Mutating a minibinder against a bacterial isochorismatase-like domain-containing protein

Target sequence: MSRSFCPIQEESALIIVDYQDAILQTFTPAIREQLHKQTILTIRMAQQLRLPIIVFEQYPQGLGTTNEEVKTVLGDDYQPIAKKVFSGAGLITEQLEKLGRRQILIIGIETHICVMQTAVDLLDIGYSIFLLSDVVGSRYTHDWKAGCDLITRAGGWSITLQTVLYKYLNAAQGPDFKAMLPYLKG

Starting binder, 66 residues: SEDAERAAAYIYMMQYMVEYLKDDPEDLSDERIEANLEFLREVLEEFEEYLTEEQIEEVREVLEER

A model of the two together, with the target as the first chain:
Amino acid sequence: MSRSFCPIQEESALIIVDYQDAILQTFTPAIREQLHKQTILTIRMAQQLRLPIIVFEQYPQGLGTTNEEVKTVLGDDYQPIAKKVFSGAGLITEQLEKLGRRQILIIGIETHICVMQTAVDLLDIGYSIFLLSDVVGSRYTHDWKAGCDLITRAGGWSITLQTVLYKYLNAAQGPDFKAMLPYLKG
Amino acid sequence: SEDAERAAAYIYMMQYMVEYLKDDPEDLSDERIEANLEFLREVLEEFEEYLTEEQIEEVREVLEER
Repeated sequence: MSRSFCPIQEESALIIVDYQDAILQTFTPAIREQLHKQTILTIRMAQQLRLPIIVFEQYPQGLGTTNEEVKTVLGDDYQPIAKKVFSGAGLITEQLEKLGRRQILIIGIETHICVMQTAVDLLDIGYSIFLLSDVVGSRYTHDWKAGCDLITRAGGWSITLQTVLYKYLNAAQGPDFKAMLPYLKG
Repeated sequence: SEDAERAAAYIYMMQYMVEYLKDDPEDLSDERIEANLEFLREVLEEFEEYLTEEQIEEVREVLEER
């Protein structure tokens, strides 16, 4: 049996949770800048590797839509699903069944609330969750740490963007391998 | 309960809206401001029992300024 702590490209999809400036503005500039850099890199990786991308927005009519630079990078992949509940899992069951992708990379904010509750609910209905711990955030570090721990205890894997990049690079061939090299610099 | 779960999500959003509106954001459209005010009224109408007195006062102050 292969170990499941690393995702497989052909079985993976990316979920981006509530990456909205109204929430991000409460983060320190240092956390916000690092999270933003990692978010952009993760999206570009997903697009290069043709991973399906799902985007949630928490009440965008009131809190605003996804961050503008992130929307620009997403381009045609920006097809947001609005919600007024913490967990987005119930909103995408039919979509995930159609995609046939059973391994979920999850990123976004806040780690200990919408990210965590979405991840745990997806675990409960049989999906594998790979939390990119350096691509999720909370206003406070202790909440980020608690969210990561909760997801792990629920059966998810807490990994990093580099973990995924090197795993996918081992599976990459030809043009995909060369396209992934720039992301290895961090 | 389902009311408590909805209340938690609504109060979470309320807290961001109050904090944001108190900073007098220059980039908010009239439509987004009105949506925030309408949401805050809904929180007071449906979920007041879940709010502290300080939260209720803070929300009412934001509504009165607009």

The binder's first helix lies across target Ile23, Thr26, Gln58, Tyr59, Lys84, Phe86, Glu110 and Ile113, while its second meets the stretch from Tyr59 to Gly64. All structures and binding effects here are computed, not measured.

Each design is compared with the reference, the best so far, and its mutations carry forward only if it becomes the new reference. Mutated residues are the binder's; the partners they touch are the target's.

1. Would Ala8Gly/Tyr16Arg/Ala35Gly likely compromise the binder's hold? Ala8 touches Phe86 and Ala35 touches Gln61; Tyr16 rests on Ile23 and Thr26 and hydrogen-bonds to Glu110. Result: Yes, the predicted hold is far weaker. No reliable complex emerges. Glycines may loosen both helices, and arginine may suit the partly nonpolar patch poorly.

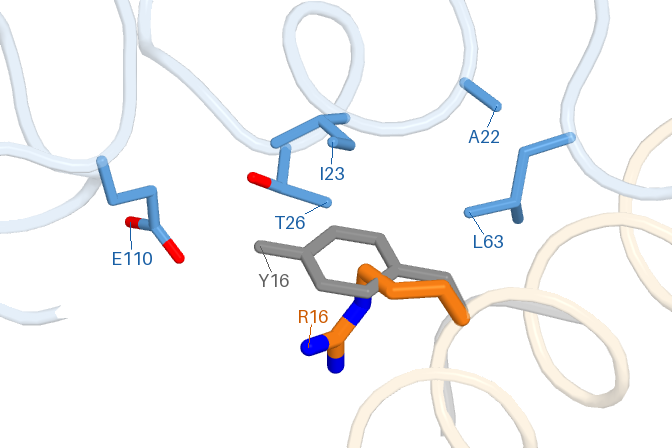
Tyr16Arg near target Ile23, Thr26 and Glu110, with the old side chain gray, the new one orange and target residues blue. The close-ups each come from a single predicted structure, whose polar contacts are dashed; the text follows the consensus of the predictions, so the two can differ.

2. Does Tyr20Met/Arg32Gln make the binder less effective? Tyr20 grazes Gln25; Arg32 lies along Gly62 to Gly64, hydrogen-bonding to the Gly62 and Leu63 backbone. Result: No, it is predicted to bind better and becomes the reference. Met20 settles against Ala22 and Leu63, Gln32 keeps the Gly62 bond, and binder Asn36 adds its own. Flexible, nonpolar methionine plausibly fits this patch better than tyrosine.

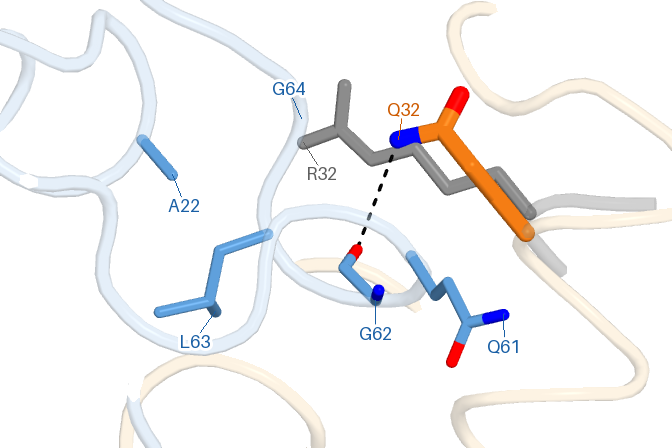
Arg32Gln beside target Gly62, Leu63 and Gly64.

3. Would you expect Ala9Trp/Phe39Met/Glu42Trp to destabilise the complex? Ala9 sits against Val85 and Phe86, Phe39 meets Tyr59, and Glu42 brushes Lys84. Result: Yes, it is likely much less stable. The binder cannot be placed with confidence. Two bulky tryptophans may crowd the interface, though no mutation can be singled out.

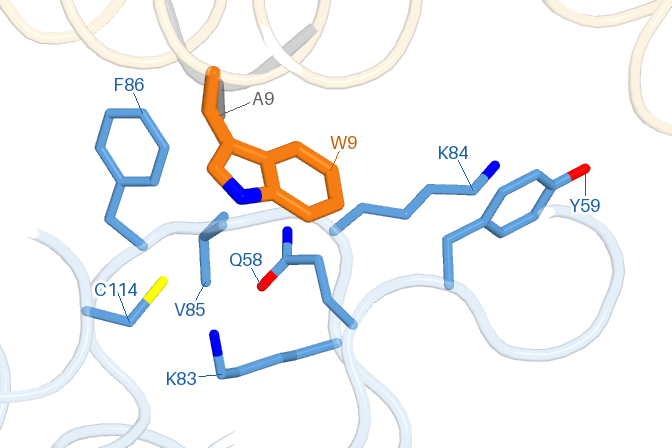
Ala9Trp overlaid on the reference complex, near target Lys84, Val85 and Phe86.

4. Does Met13Glu/Tyr16Ser enhance affinity over the reference? Met13 nestles among Gln58, Tyr59 and Lys84; Tyr16 now covers Ala22, Ile23 and Thr26. Result: No, predicted affinity is greatly diminished. No dependable binding arrangement appears. A charge and a small polar group probably strip nonpolar packing from the centre of the interface.

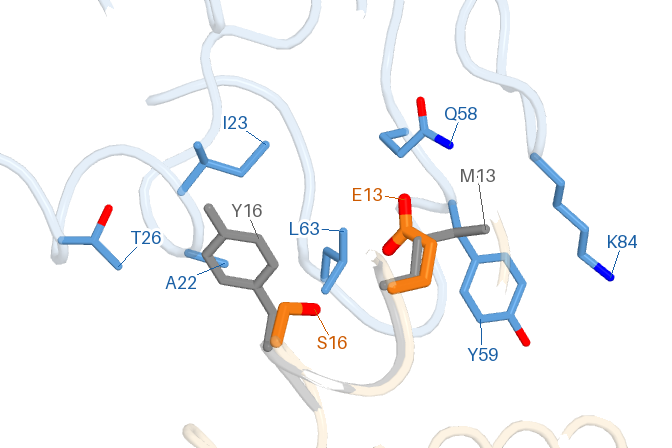
Met13Glu/Tyr16Ser overlaid on the reference complex, near target Ile23, Tyr59 and Lys84.

5. In what direction, if any, would Ala9Trp/Met20His move binding? Ala9 touches Val85 and Phe86; Met20 touches Ala22 and Leu63. Result: Predicted binding moves downward. Trp9 adds Gln58, Tyr59 and Lys84, hydrogen-bonding to Gln58, and binder Glu19 gains a salt bridge with Arg139. However, His20 loses Leu63 and binder Gln32 loses its Gly62 bond. The new contacts apparently fail to offset such losses.

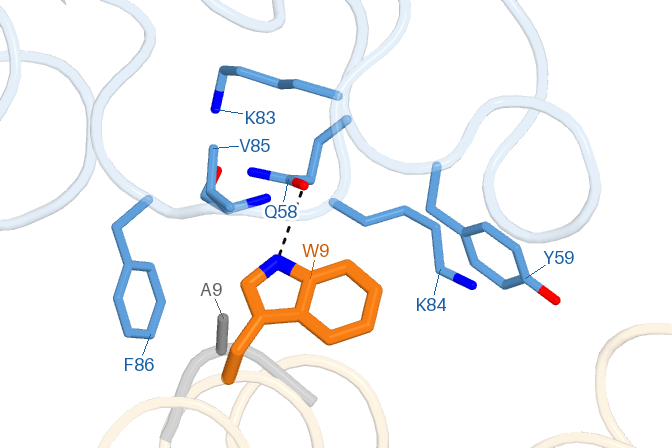
Ala9Trp among target Gln58, Tyr59, Lys84 and Phe86.

6. Does Tyr10Phe/Asn36Asp lose or gain affinity? Tyr10 leans on Lys84; Asn36 hydrogen-bonds to the Gly62 backbone. Result: It loses predicted affinity. Phe10 keeps Lys84, but Asp36 touches Gly62 without bonding, and binder Met20 leaves Ala22. Aspartate lacks asparagine's hydrogen-bond donor, which may explain the decline.

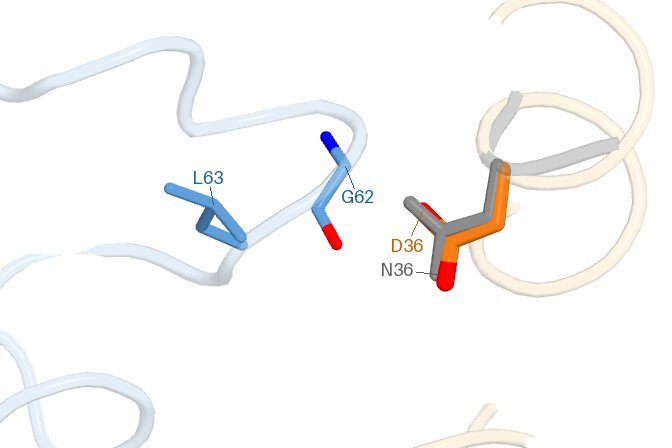
Asn36Asp beside target Gly62 and Leu63.

7. Would Tyr16Ile/Asp24Lys/Phe39Leu likely compromise the hold? Tyr16 covers Ala22, Ile23 and Thr26, Asp24 has no lasting partner, and Phe39 meets Tyr59. Result: Unlikely; the hold probably tightens, and this becomes the reference. Ile16 contacts Ala22 and Leu63, Lys24 stays free, and Leu39 keeps Tyr59, which gains a hydrogen bond to the backbone of binder Ala35. Smaller nonpolar side chains may let the helices seat better.

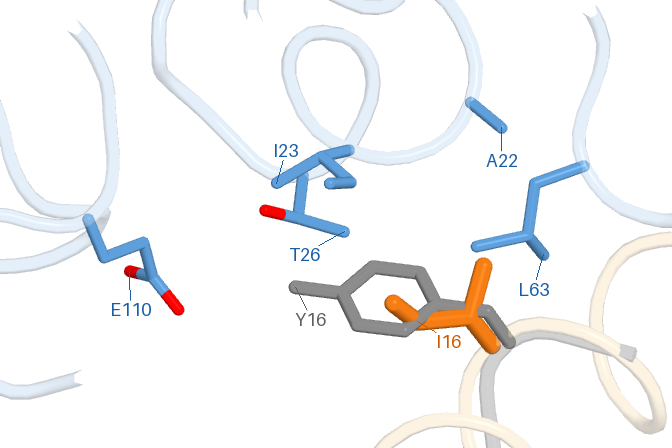
Tyr16Ile near target Ala22, Ile23, Thr26 and Leu63.

8. Does Ala9Glu/Met20Lys/Ala35Asp make the binder less effective? Ala9 touches Val85 and Phe86, Met20 touches Ala22 and Leu63, and Ala35 touches Gln61 while bonding to Tyr59. Result: Yes, much less effective in the prediction. Glu9 adds a hydrogen bond to the Phe86 backbone, but Lys20 merely skims Gln25, Asp35 loses Gln61, and binder Gln32 releases Gly62. Charges at 20 and 35 probably disrupt packing.

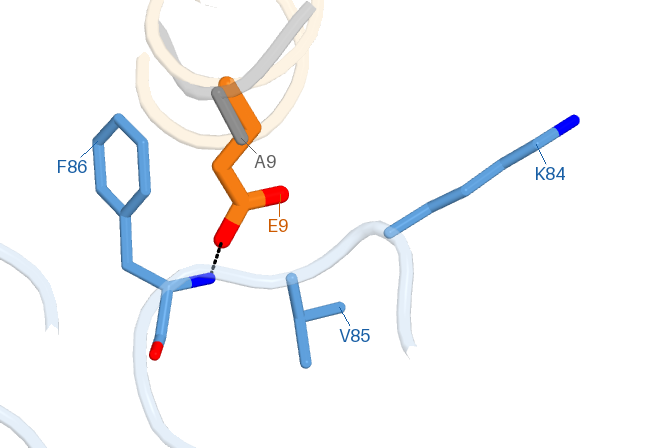
Ala9Glu beside target Lys84, Val85 and Phe86.

9. Would you expect Ala8Met/Tyr12Val to destabilise the complex? Ala8 now only grazes Phe86; Tyr12 lies against Phe86 and Ile113 and hydrogen-bonds to Glu110. Result: Yes, it is likely destabilised. Both new residues contact Phe86, but Val12 reaches neither Ile113 nor Glu110. Tyrosine's length and hydroxyl seem to matter more than extra bulk at 8.

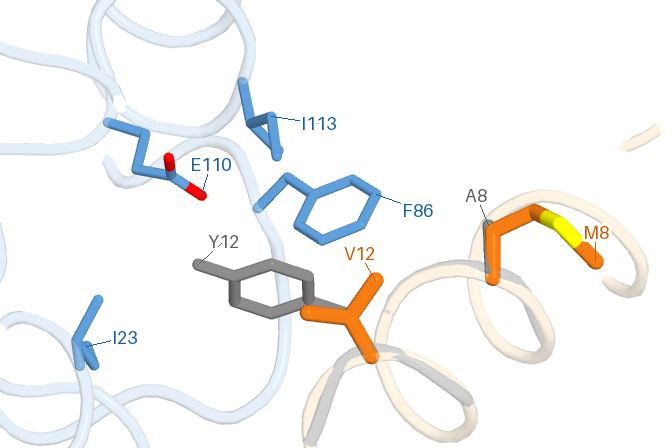
Ala8Met/Tyr12Val near target Phe86, Glu110 and Ile113.

10. Does Glu5Gln/Ala9Glu/Met17Gly enhance affinity? Glu5 has no stable partner, Ala9 touches Val85 and Phe86, and Met17 rests on Tyr59. Result: Yes, predicted affinity is enhanced, making this the reference. Gln5 hydrogen-bonds to Gln117, Glu9 keeps its packing and bonds to the Phe86 backbone, and Gly17 just brushes Leu63. The new bonds may outweigh the lost methionine contact. Ala9Glu also appears in design 8, suggesting that design's trouble lies at 20 or 35.

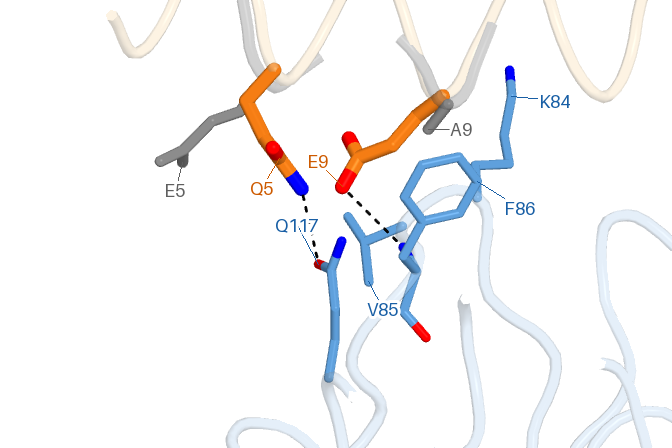
Glu5Gln/Ala9Glu near target Val85, Phe86 and Gln117.

11. Which way, if any, would Met20Tyr/Gln32Met/Leu39Ala move binding? Met20 touches Ala22 and Leu63, Gln32 bonds to Gly62, and Leu39 meets Tyr59. Result: Sharply downward, as modelled. Tyr20 trades Leu63 for Gln25, Met32 cannot supply the hydrogen bond, and binder Tyr10 leaves Lys84. Ala39 still touches Tyr59, but with less surface. These losses probably add up.

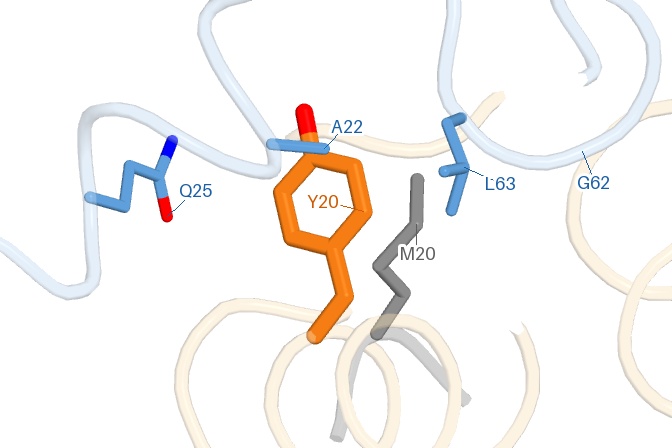
Met20Tyr near target Ala22, Gln25 and Leu63.

12. Does Tyr12Glu/Gln32Ile/Ala35Ile lose or gain affinity? Tyr12 engages Phe86, Ile113 and Glu110, Gln32 bonds to Gly62, and Ala35 meets Tyr59 and Gln61. Result: It suffers a large predicted loss. No trustworthy complex is found. Glu12 may repel Glu110, Ile32 has no side-chain donor, and Ile35 may be too bulky.

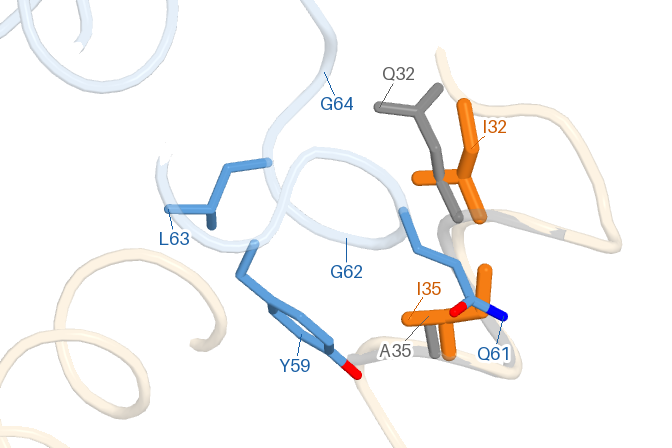
Gln32Ile/Ala35Ile overlaid on the reference complex, near target Tyr59, Gln61 and Gly62.

13. Would Gly17Met/Gln32Arg/Val59Ala likely compromise the hold? Gly17 brushes Leu63, Gln32 bonds to Gly62, and binder Val59, in the third helix, has no regular partner. Result: Yes, the hold likely weakens. Met17 reaches Tyr59 and Leu63, Arg32 bonds to the Gly62 and Leu63 backbone, and Ala59 remains free. Although binder Tyr10 loses Lys84, the contacts do not clearly explain the decline.

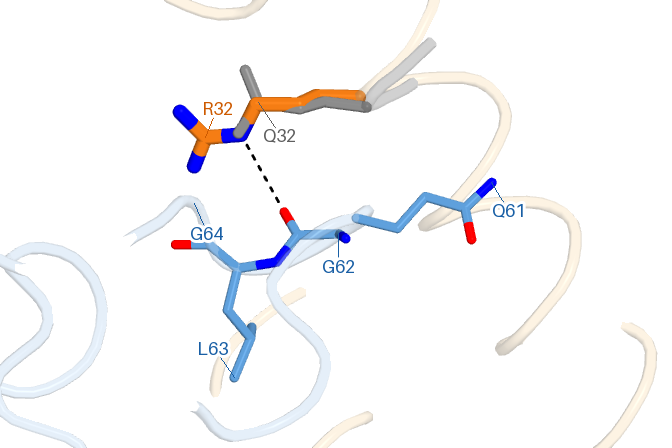
Gln32Arg beside target Gly62, Leu63 and Gly64.

14. Does Glu19Phe/Glu53Pro make the binder less effective? Glu19 skims Thr26; Glu53, in the third helix, makes no lasting contact. Result: No, it is predicted to be about equally effective, so the reference stays. Phe19 leans on Gln25, and Pro53 finds no partner. Both positions seem peripheral.

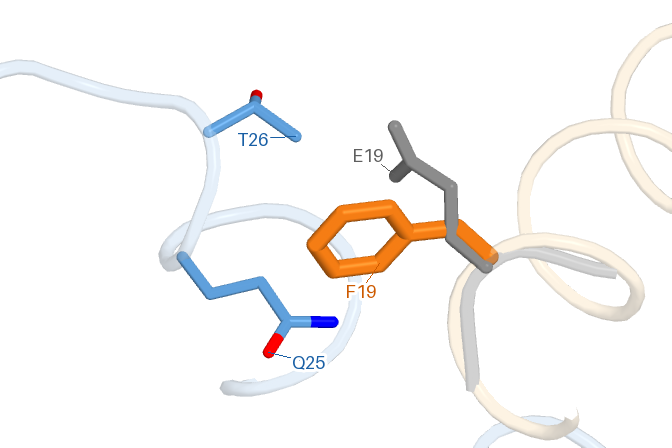
Glu19Phe near target Gln25 and Thr26.

15. Would you expect Gln5His/Glu9Val/Met20Ile to destabilise the complex? Gln5 bonds to Gln117, Glu9 touches Val85 and bonds to Phe86, and Met20 touches Ala22 and Leu63. Result: Yes, it is likely destabilised. His5 loses Gln117, Val9 packs without bonding, Ile20 reaches only Ala22, and binder Tyr10 leaves Lys84. Lost hydrogen bonds and shorter reach probably share the cost.

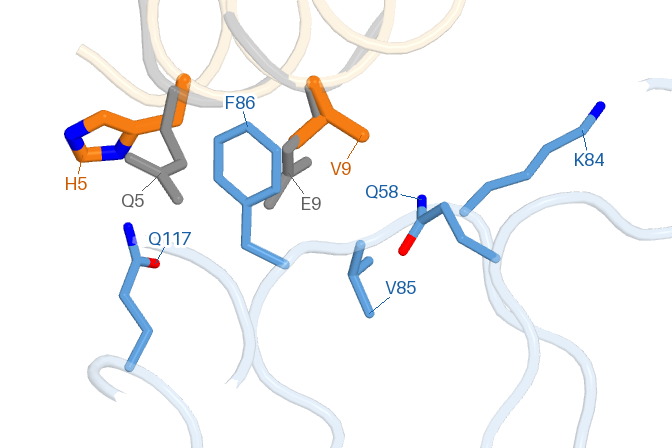
Gln5His/Glu9Val near target Val85, Phe86 and Gln117.

Design 10 is the overall best, with a confidently modelled interface and far better predicted binding than the start. It carries Glu5Gln/Ala9Glu/Tyr16Ile/Met17Gly/Tyr20Met/Asp24Lys/Arg32Gln/Phe39Leu.

Final binder: SEDAQRAAEYIYMMQIGVEMLKDKPEDLSDEQIEANLELLREVLEEFEEYLTEEQIEEVREVLEER

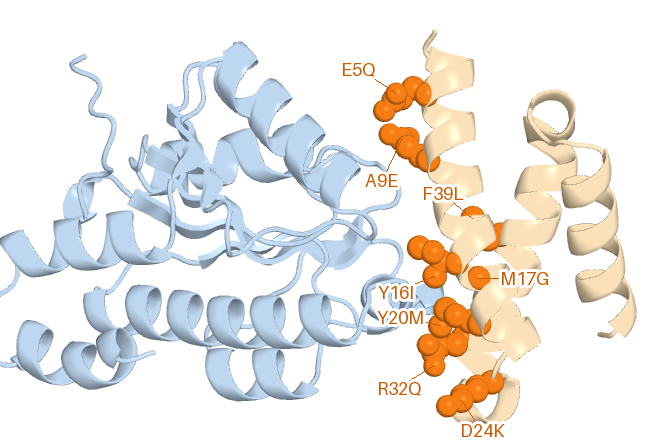
The final complex, with the target pale blue, the binder pale orange and side chains that differ from the start as orange spheres.

What does this target want? Mutations always come in groups here, so individual preferences are inferences. The predictions favor a nonpolar centre on the binder: Met13 against target Gln58, Tyr59 and Lys84, Ile16 and Met20 against target Ala22 and Leu63, and Leu39 against target Tyr59. Binder Tyr12 offers both a ring for target Phe86 and Ile113 and a hydroxyl for target Glu110, while binder Tyr10 rests on target Lys84.

Around this centre, the predictions favor hydrogen bonds, many to exposed target backbone: binder Arg6 to Lys84, Glu9 to Phe86, Gln32 and Asn36 to Gly62, and Gln5 to the target's Gln117. They favor small residues at binder positions 17 and 35, glycine and alanine respectively. They disfavor charges at 12, 13, 16, 20 and 35, tryptophan at 9, rings at 20, and losing the side-chain donor at 32 or 36.